Student: The target is a tRNA adenosine deaminase-associated protein from Actinomycetota.

Target sequence: MMTDIDATDFAVVVYREDDCWEAEVLPVALTRDLHGLIHALRQQPSIGGTIGLVAVGDDFFVAIRVLGDEVMLFLSDVTASVDWPLARQVLEYLDIPVPEDEELDQVLPVGDMSIFVDLGLDEMELGAISGDLDRYPDEMLADIAKRLGFGQAFDRALDTLG

Starting binder: PSERERYERMKRIFRRTYPLMQKYMVIKYKFRRELRYAVEAAGISGEEARAYKRREQDKVRAILKAELDEFVEKVTEEELRQ

Predicted structure:
């Protein structure tokens, strides 16, 4: 089941240009379209890969990293795949079965847990951010951005959404 | 203790506290889903729906976070004694 676009939905592309981090918002419709996101990231090649950070409402986030033909994906909440097309698309891409409602006894992140290890955010730290009960998905992504060194660029990109 | 020893201890604390964190995340997920149904049934949308959902989630999250933090503190004290 897909819901309407929420005021807190966003997709941001992050890349390096001339030793500086740059970030730009992507069309909000891409928050429902994994292949569109991957395509958009490929249009902005970056040394070390191009990063996509996507928040869907209060429900989950997706982190994407594209380097050439390599795509890494992190979904903050596997249970989002029951109701949300982006999360289902991530599981399909990863060849992971979508859980049934009766199997919703665990909220687990799935995917490439090492997506940011080379940038200094290891698997445990990423897991802790995604499981922070005190944060909404947009705040979790802001924490990720800060730890990876592009918090200011990320915040500036989001300011364009007003 | 060395930075490596501190890091390894933090990993043990995370592993010991993860099951409770996971339980609370499930409670939060189910509550969020119930709120979505409630606002749809009431015909509320847009900014009003967003504000209502966040207000109600903030109440639940404060309770769950306080309980989790208390447990993490207890586990941390036990690990420091080892």
């Amino acid at each position: 089941m897909m819901t309407d676009i929420d005021a807190t939905d966003f997709a941001v592309v992050v890349y390096r240009e001339d030793d500086c981090w740059e970030a730009e918002v992507l069309p909000v419709a891409l928050t429902r379209d994994l292949h569109g996101l991957i395509h958009a990231l490929r249009q902005q090649p970056s040394i070390g890969g191009t990063i996509g950070l996507v928040a869907v409402g209060d429900d989950f986030f997706v982190a994407i990293r594209v380097l050439g033909d390599e795509v890494m994906l992190f979904l903050s909440d596997v249970t989002a795949s029951v109701d949300w097309p982006l999360a289902r698309q991530v599981l399909e891409y990863l060849d992971i079965p979508v859980p049934e409602d009766e199997e919703l006894d665990q909220v687990l992140p799935v995917g490439d847990m090492s997506i940011f290890v080379d940038l200094g955010l290891d698997e445990m730290e990423l897991g802790a951010i995604s499981g922070d009960l005190d944060r909404y998905p947009d705040e979790m992504l802001a924490d990720i951005a800060k730890r990876l060194g592009f918090g200011q660029a990320f915040d500036r990109a989001l300011d364009t959404l007003g | 203790p060395s930075e490596r020893e501190r890091y390894e201890r933090m990993k043990r604390i995370f592993r010991r506290t993860y099951p409770l964190m996971q339980k609370y995340m499930v409670i939060k997920y189910k509550f969020r889903r119930e709120l979505r149904y409630a606002v749809e049934a009431a015909g509320i949308s847009g900014e009003e729906a967003r504000a209502y959902k966040r207000r109600e989630q903030d109440k639940v999250r404060a309770i769950l976070k306080a309980e989790l933090d208390e447990f993490v503190e207890k586990v941390t004290e036990e690990e420091l004694r080892q």

Tutor: Every structure here, and every gain, loss or lack of change, is computed rather than measured.

Student: In the binder's first helix, Tyr24 rests against target Leu133. What does Y24L do?

Tutor: Predicted binding is improved, and this variant becomes the baseline. Leu24 keeps that contact, while binder Lys28 gains hydrogen bonds to the backbone of target Leu133 and Arg135. Removing the bulky tyrosine may let the lysine settle against this loop.

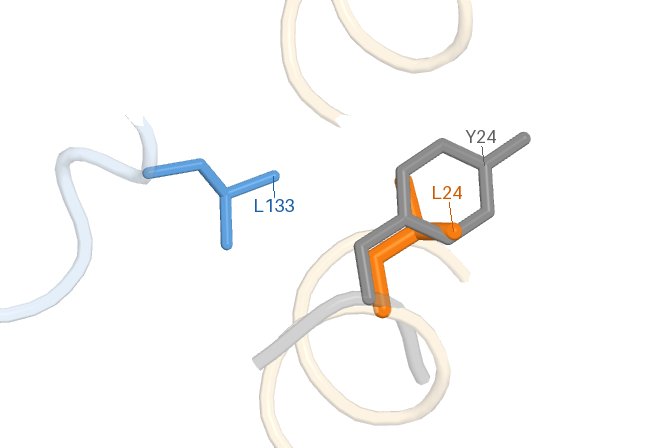
Y24L beside target Leu133, with the old side chain gray, the new one orange and the target blue. These views use one predicted model apiece and draw its polar contacts as dashes; the text goes by what most predictions agree on, which may be fewer bonds.

Student: Binder Tyr18, in the same helix, touches target Leu108. How does Y18M fare?

Tutor: It leaves predicted binding essentially unchanged, so Tyr18 stays. Met18 has no lasting contact with the target, which suggests that the tyrosine's contact contributes little.

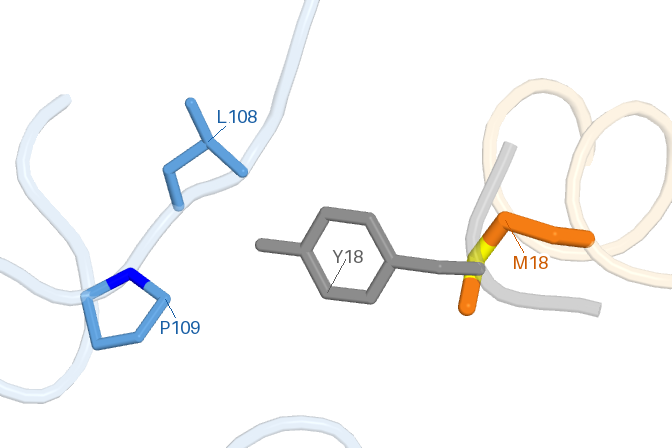
Y18M with target Leu108 and Pro109.

Student: What about M25F? Binder Met25 lies against target Val107, Gly131 and Leu133.

Tutor: Predicted binding is reduced. Phe25 meets the same residues, but binder Lys28 loses its backbone hydrogen bonds. A rigid ring probably fits this spot less well than flexible methionine.

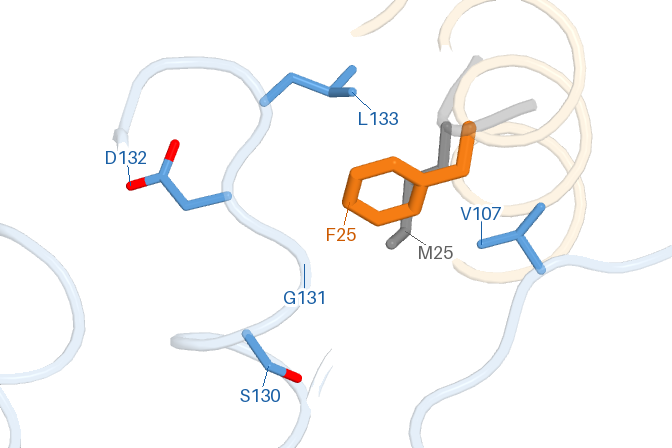
M25F among target Val107, Gly131 and Leu133.

Student: On the binder's second helix, Gln57 hydrogen-bonds to target Asp58 and touches Tyr136. What happens with Q57R?

Tutor: Predicted binding is greatly reduced. No reliable bound arrangement emerges, so there are no new contacts to interpret. Arginine may be too long for the space, despite the nearby negative charge.

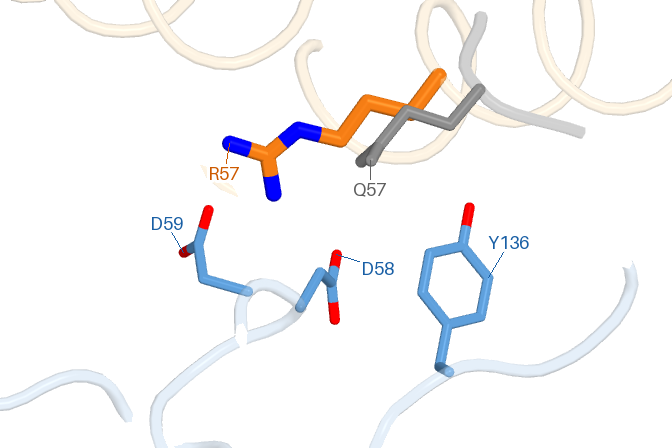
Q57R near target Asp58, Asp59 and Tyr136.

Student: Arg36, in the binder's first helix, forms salt bridges with target Asp59 and Asp83 and contacts Met2 and Trp84. And R36I?

Tutor: This mutation reduces predicted binding. Ile36 touches target Met1 and Trp84 but cannot pair with the aspartates, a likely cause. Binder Gln22 and Lys28 also lose hydrogen bonds to the target backbone.

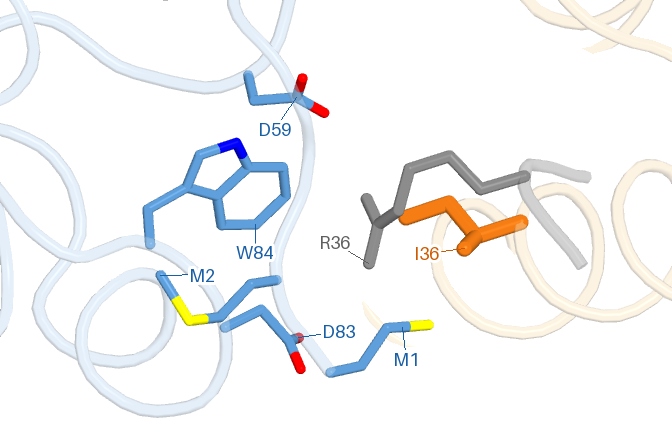
R36I with target Met1, Met2, Asp59, Asp83 and Trp84.

Student: Binder Leu24 sits against target Leu133. What comes of L24K?

Tutor: Predicted binding is about the same, and the baseline keeps leucine. Lys24 still touches target Leu133, presumably through its hydrocarbon stem. A new salt bridge from binder Lys30 to target Asp105 may offset contacts lost elsewhere.

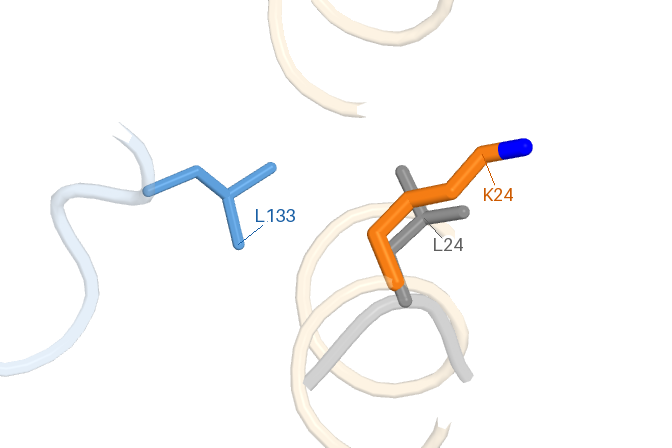
L24K next to target Leu133.

Student: How about R36E, at the binder arginine that pairs with target Asp59 and Asp83?

Tutor: Here predicted binding is reduced. Glu36 only grazes target Met2, and binder Gln22 and Lys28 again lose their backbone hydrogen bonds. Like isoleucine, glutamate gives up the salt bridges, so positive charge seems to matter here.

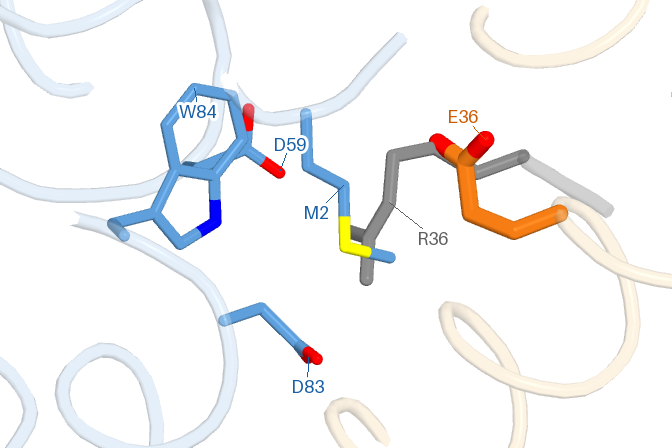
R36E with target Met2, Asp59, Asp83 and Trp84.

Student: Arg54, in the binder's second helix, forms salt bridges with target Asp58 and Asp138, and its backbone hydrogen-bonds to target Tyr136. What does R54Q do?

Tutor: It reduces predicted binding. Gln54 merely brushes target Asp58 and Tyr136. Binder Arg50 gains a salt bridge with target Asp6, but that apparently cannot replace the lost charge pairs.

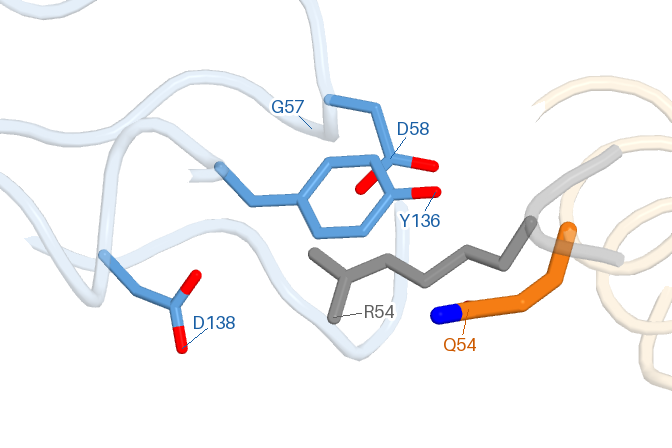
R54Q near target Asp58, Tyr136 and Asp138.

Student: Further along that helix, Lys65 leans on target Asp134. What about K65W?

Tutor: Predicted binding is reduced. Trp65 touches the same aspartate, so the contacts don't explain the drop. A positive, flexible side chain may simply suit this acidic loop better.

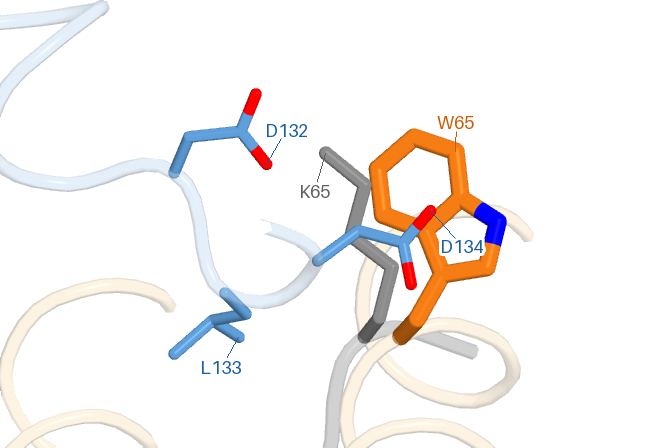
K65W beside target Asp132, Leu133 and Asp134.

Student: Val26, in the binder's first helix, contacts target Asp105, Gln106 and Val107. How does V26A turn out?

Tutor: Predicted binding is improved, and V26A joins Y24L in the baseline. Ala26 touches only target Asp105, and binder Tyr37 gains contact with target Asp83, while several other interactions disappear. The smaller side chain may let the helix sit more comfortably, though the contacts give no clear explanation.

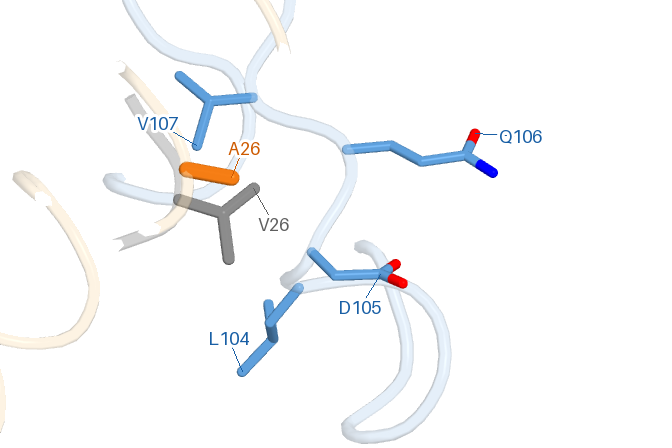
V26A with target Leu104, Asp105, Gln106 and Val107.

Student: In this baseline, binder Arg33 hydrogen-bonds to target Thr79 and lies against Leu104. What is the effect of R33K?

Tutor: Predicted binding is reduced. Lys33 hardly reaches target Asp83, and binder Tyr37 loses its hydrogen bond to that residue. Since the charge is preserved, arginine's reach and hydrogen-bonding head are probably what count.

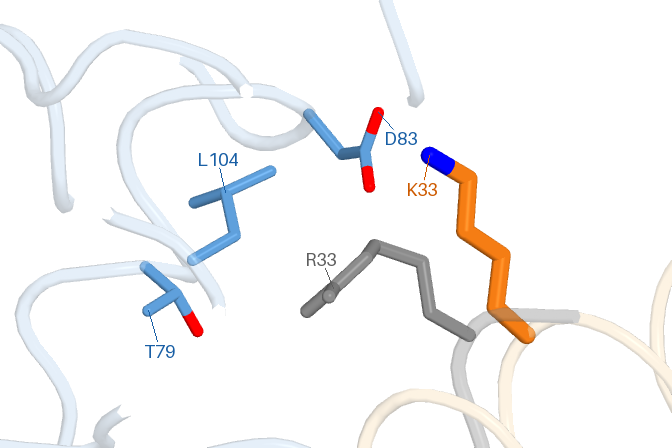
R33K near target Thr79, Asp83 and Leu104.

Student: Binder Met25 now rests on target Gly131 and Leu133. And M25Y?

Tutor: This variant's predicted binding is sharply reduced. Tyr25 keeps those contacts, adds target Asp77 and hydrogen-bonds to the backbone of target Ser130, yet binder Lys28 loses its hold on target Leu133. As with phenylalanine, the ring seems to disturb a more valuable neighbor.

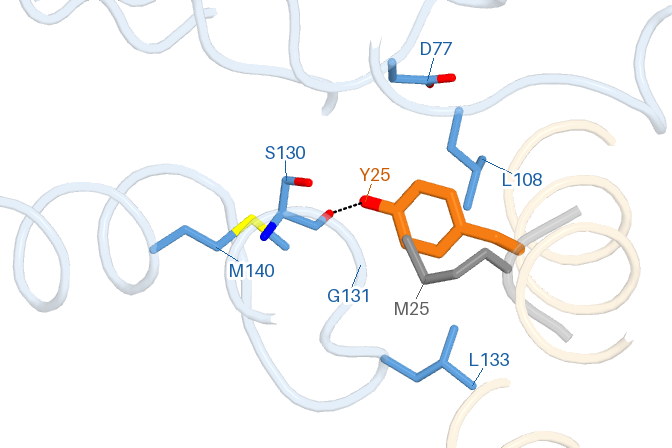
M25Y among target Asp77, Ser130, Gly131 and Leu133.

Student: Arg61, in the binder's second helix, forms a salt bridge with target Asp134, hydrogen-bonds to its backbone and touches target Tyr136. What does R61N do?

Tutor: Predicted binding is greatly improved, so R61N enters the baseline. Asn61 hydrogen-bonds to the backbone of target Leu133 and nestles against Leu133 and Asp134. Binder Lys28 gains a bond to the backbone of target Asp132, although binder Arg32 loses backbone bonds of its own. The shorter side chain plausibly lets the loop fit more closely, outweighing the lost salt bridge.

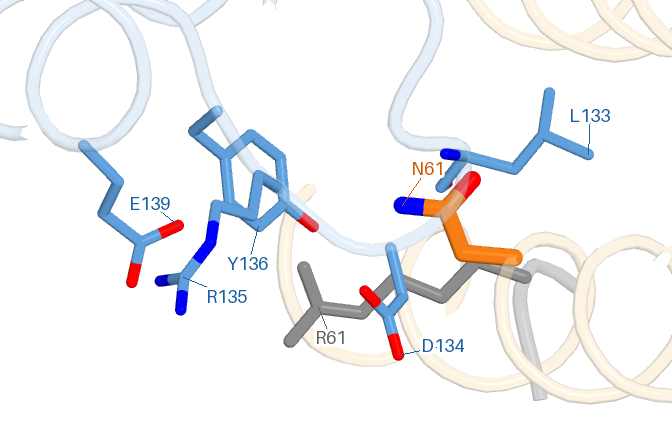
R61N beside target Leu133, Asp134, Arg135 and Tyr136.

Student: From the first helix, binder Lys28 now hydrogen-bonds to the backbone of target Asp132, Leu133 and Arg135. What happens with K28Y?

Tutor: Predicted binding is strongly reduced. Tyr28 touches target Leu133 but makes none of those bonds. Lysine's ammonium group can serve several backbone carbonyls at once, which tyrosine probably cannot imitate.

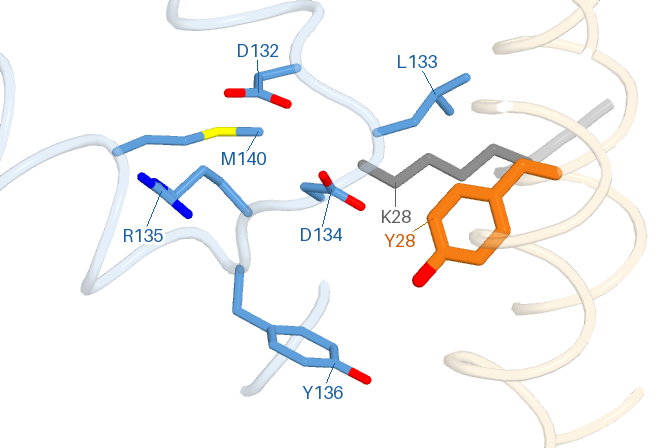
K28Y with target Asp132, Leu133, Asp134 and Arg135.

Student: Earlier in that helix, Phe14 covers target Met124, Gly127 and Ala128. How does F14V fare?

Tutor: The mutation reduces predicted binding. Val14 reaches only target Met124, and is likely too small to cover the flat helical patch that glycine and alanine leave open.

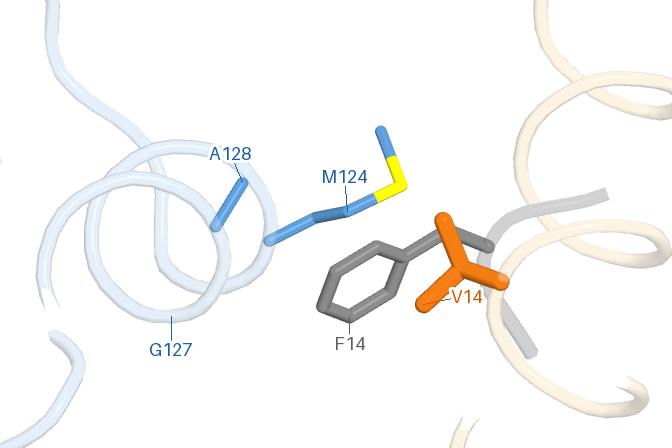
F14V facing target Met124, Gly127 and Ala128.

Student: Leu68, in the binder's second helix, touches target Leu133. What about L68R?

Tutor: Predicted binding is reduced. Arg68 retains the contact, but binder Lys65 loses a salt bridge with target Asp132. A charged group may be a poor partner for the target leucine and may push the nearby lysine away.

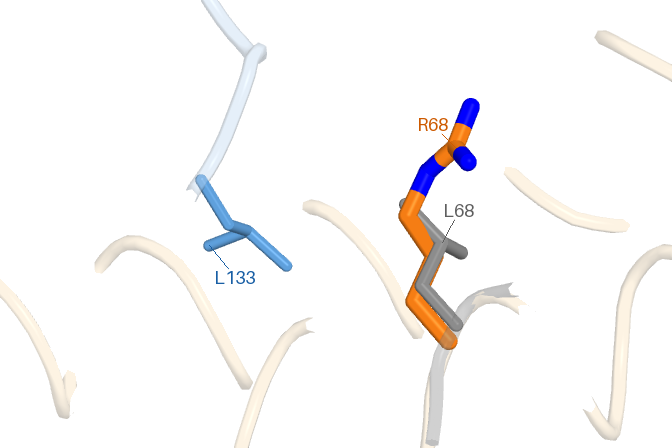
L68R next to target Leu133.

Student: And L24H, where binder Leu24 meets target Leu133?

Tutor: Predicted binding is effectively unchanged, so leucine stays. His24 makes the same contact. With leucine, lysine and histidine faring alike, the earlier gain probably owes more to removing tyrosine than to adding leucine.

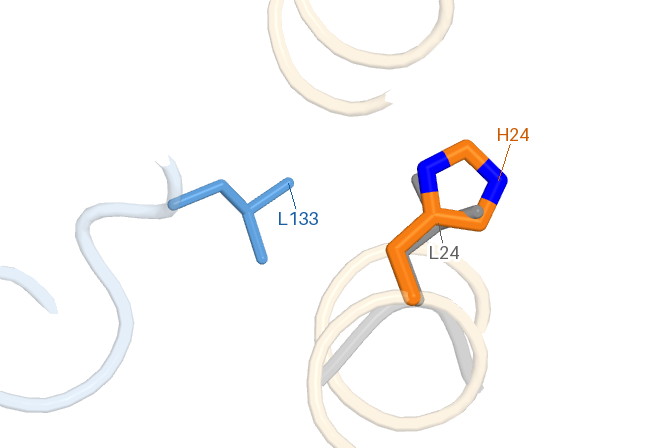
L24H beside target Leu133.

Student: Glu70, in the binder's second helix, has no persistent contact with the target. What does E70K do?

Tutor: There is no appreciable change in predicted binding, and Glu70 is kept. Lys70 doesn't engage the target either, suggesting that positive charge away from the interface adds little.

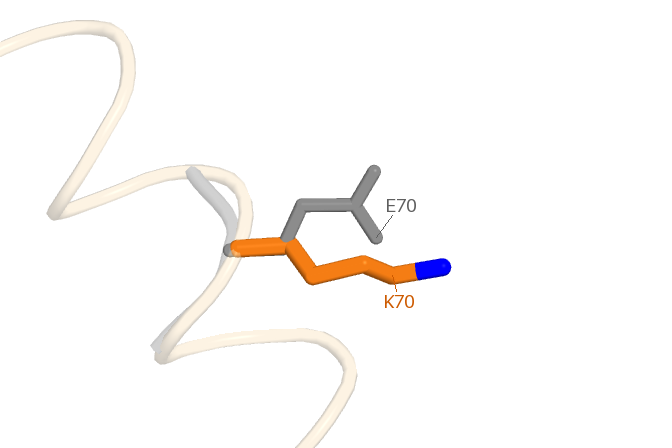
E70K, with no target residue close enough to be drawn.

Student: Which design is best overall?

Tutor: The one carrying Y24L, V26A and R61N, whose predicted binding is greatly improved over the start.

Its sequence: PSERERYERMKRIFRRTYPLMQKLMAIKYKFRRELRYAVEAAGISGEEARAYKRREQDKVNAILKAELDEFVEKVTEEELRQ

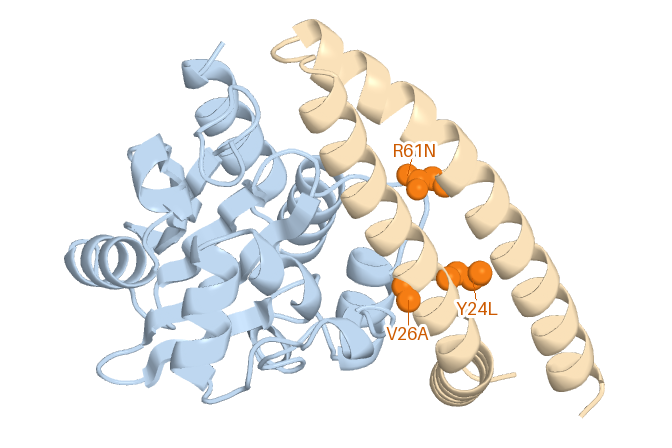
The whole final complex, with the target pale blue, the binder pale orange and the side chains changed by Y24L, V26A and R61N as orange spheres.

Student: So what does this target want from a binder?

Tutor: The predictions favor a close fit to the target loop from Asp132 to Tyr136. Binder Lys28 and the short, polar Asn61 hydrogen-bond to its backbone, while binder Leu24, flexible Met25 and nonpolar Leu68 surround target Leu133. Binder Phe14 supplies a broad ring for the target helix around Met124.

They also favor positive side chains that directly face target aspartates, as binder Arg36, Arg54 and Lys65 do, and arginine over lysine at binder position 33. Alanine is preferred to valine at 26, while 18 and 70 tolerate the substitutions tried.

On the binder, the predictions argue against aromatic rings at 25, tyrosine at 24 or 28, tryptophan at 65, arginine at 57, 61 or 68, shrinking Phe14, and removing the positive charge at 36 or 54.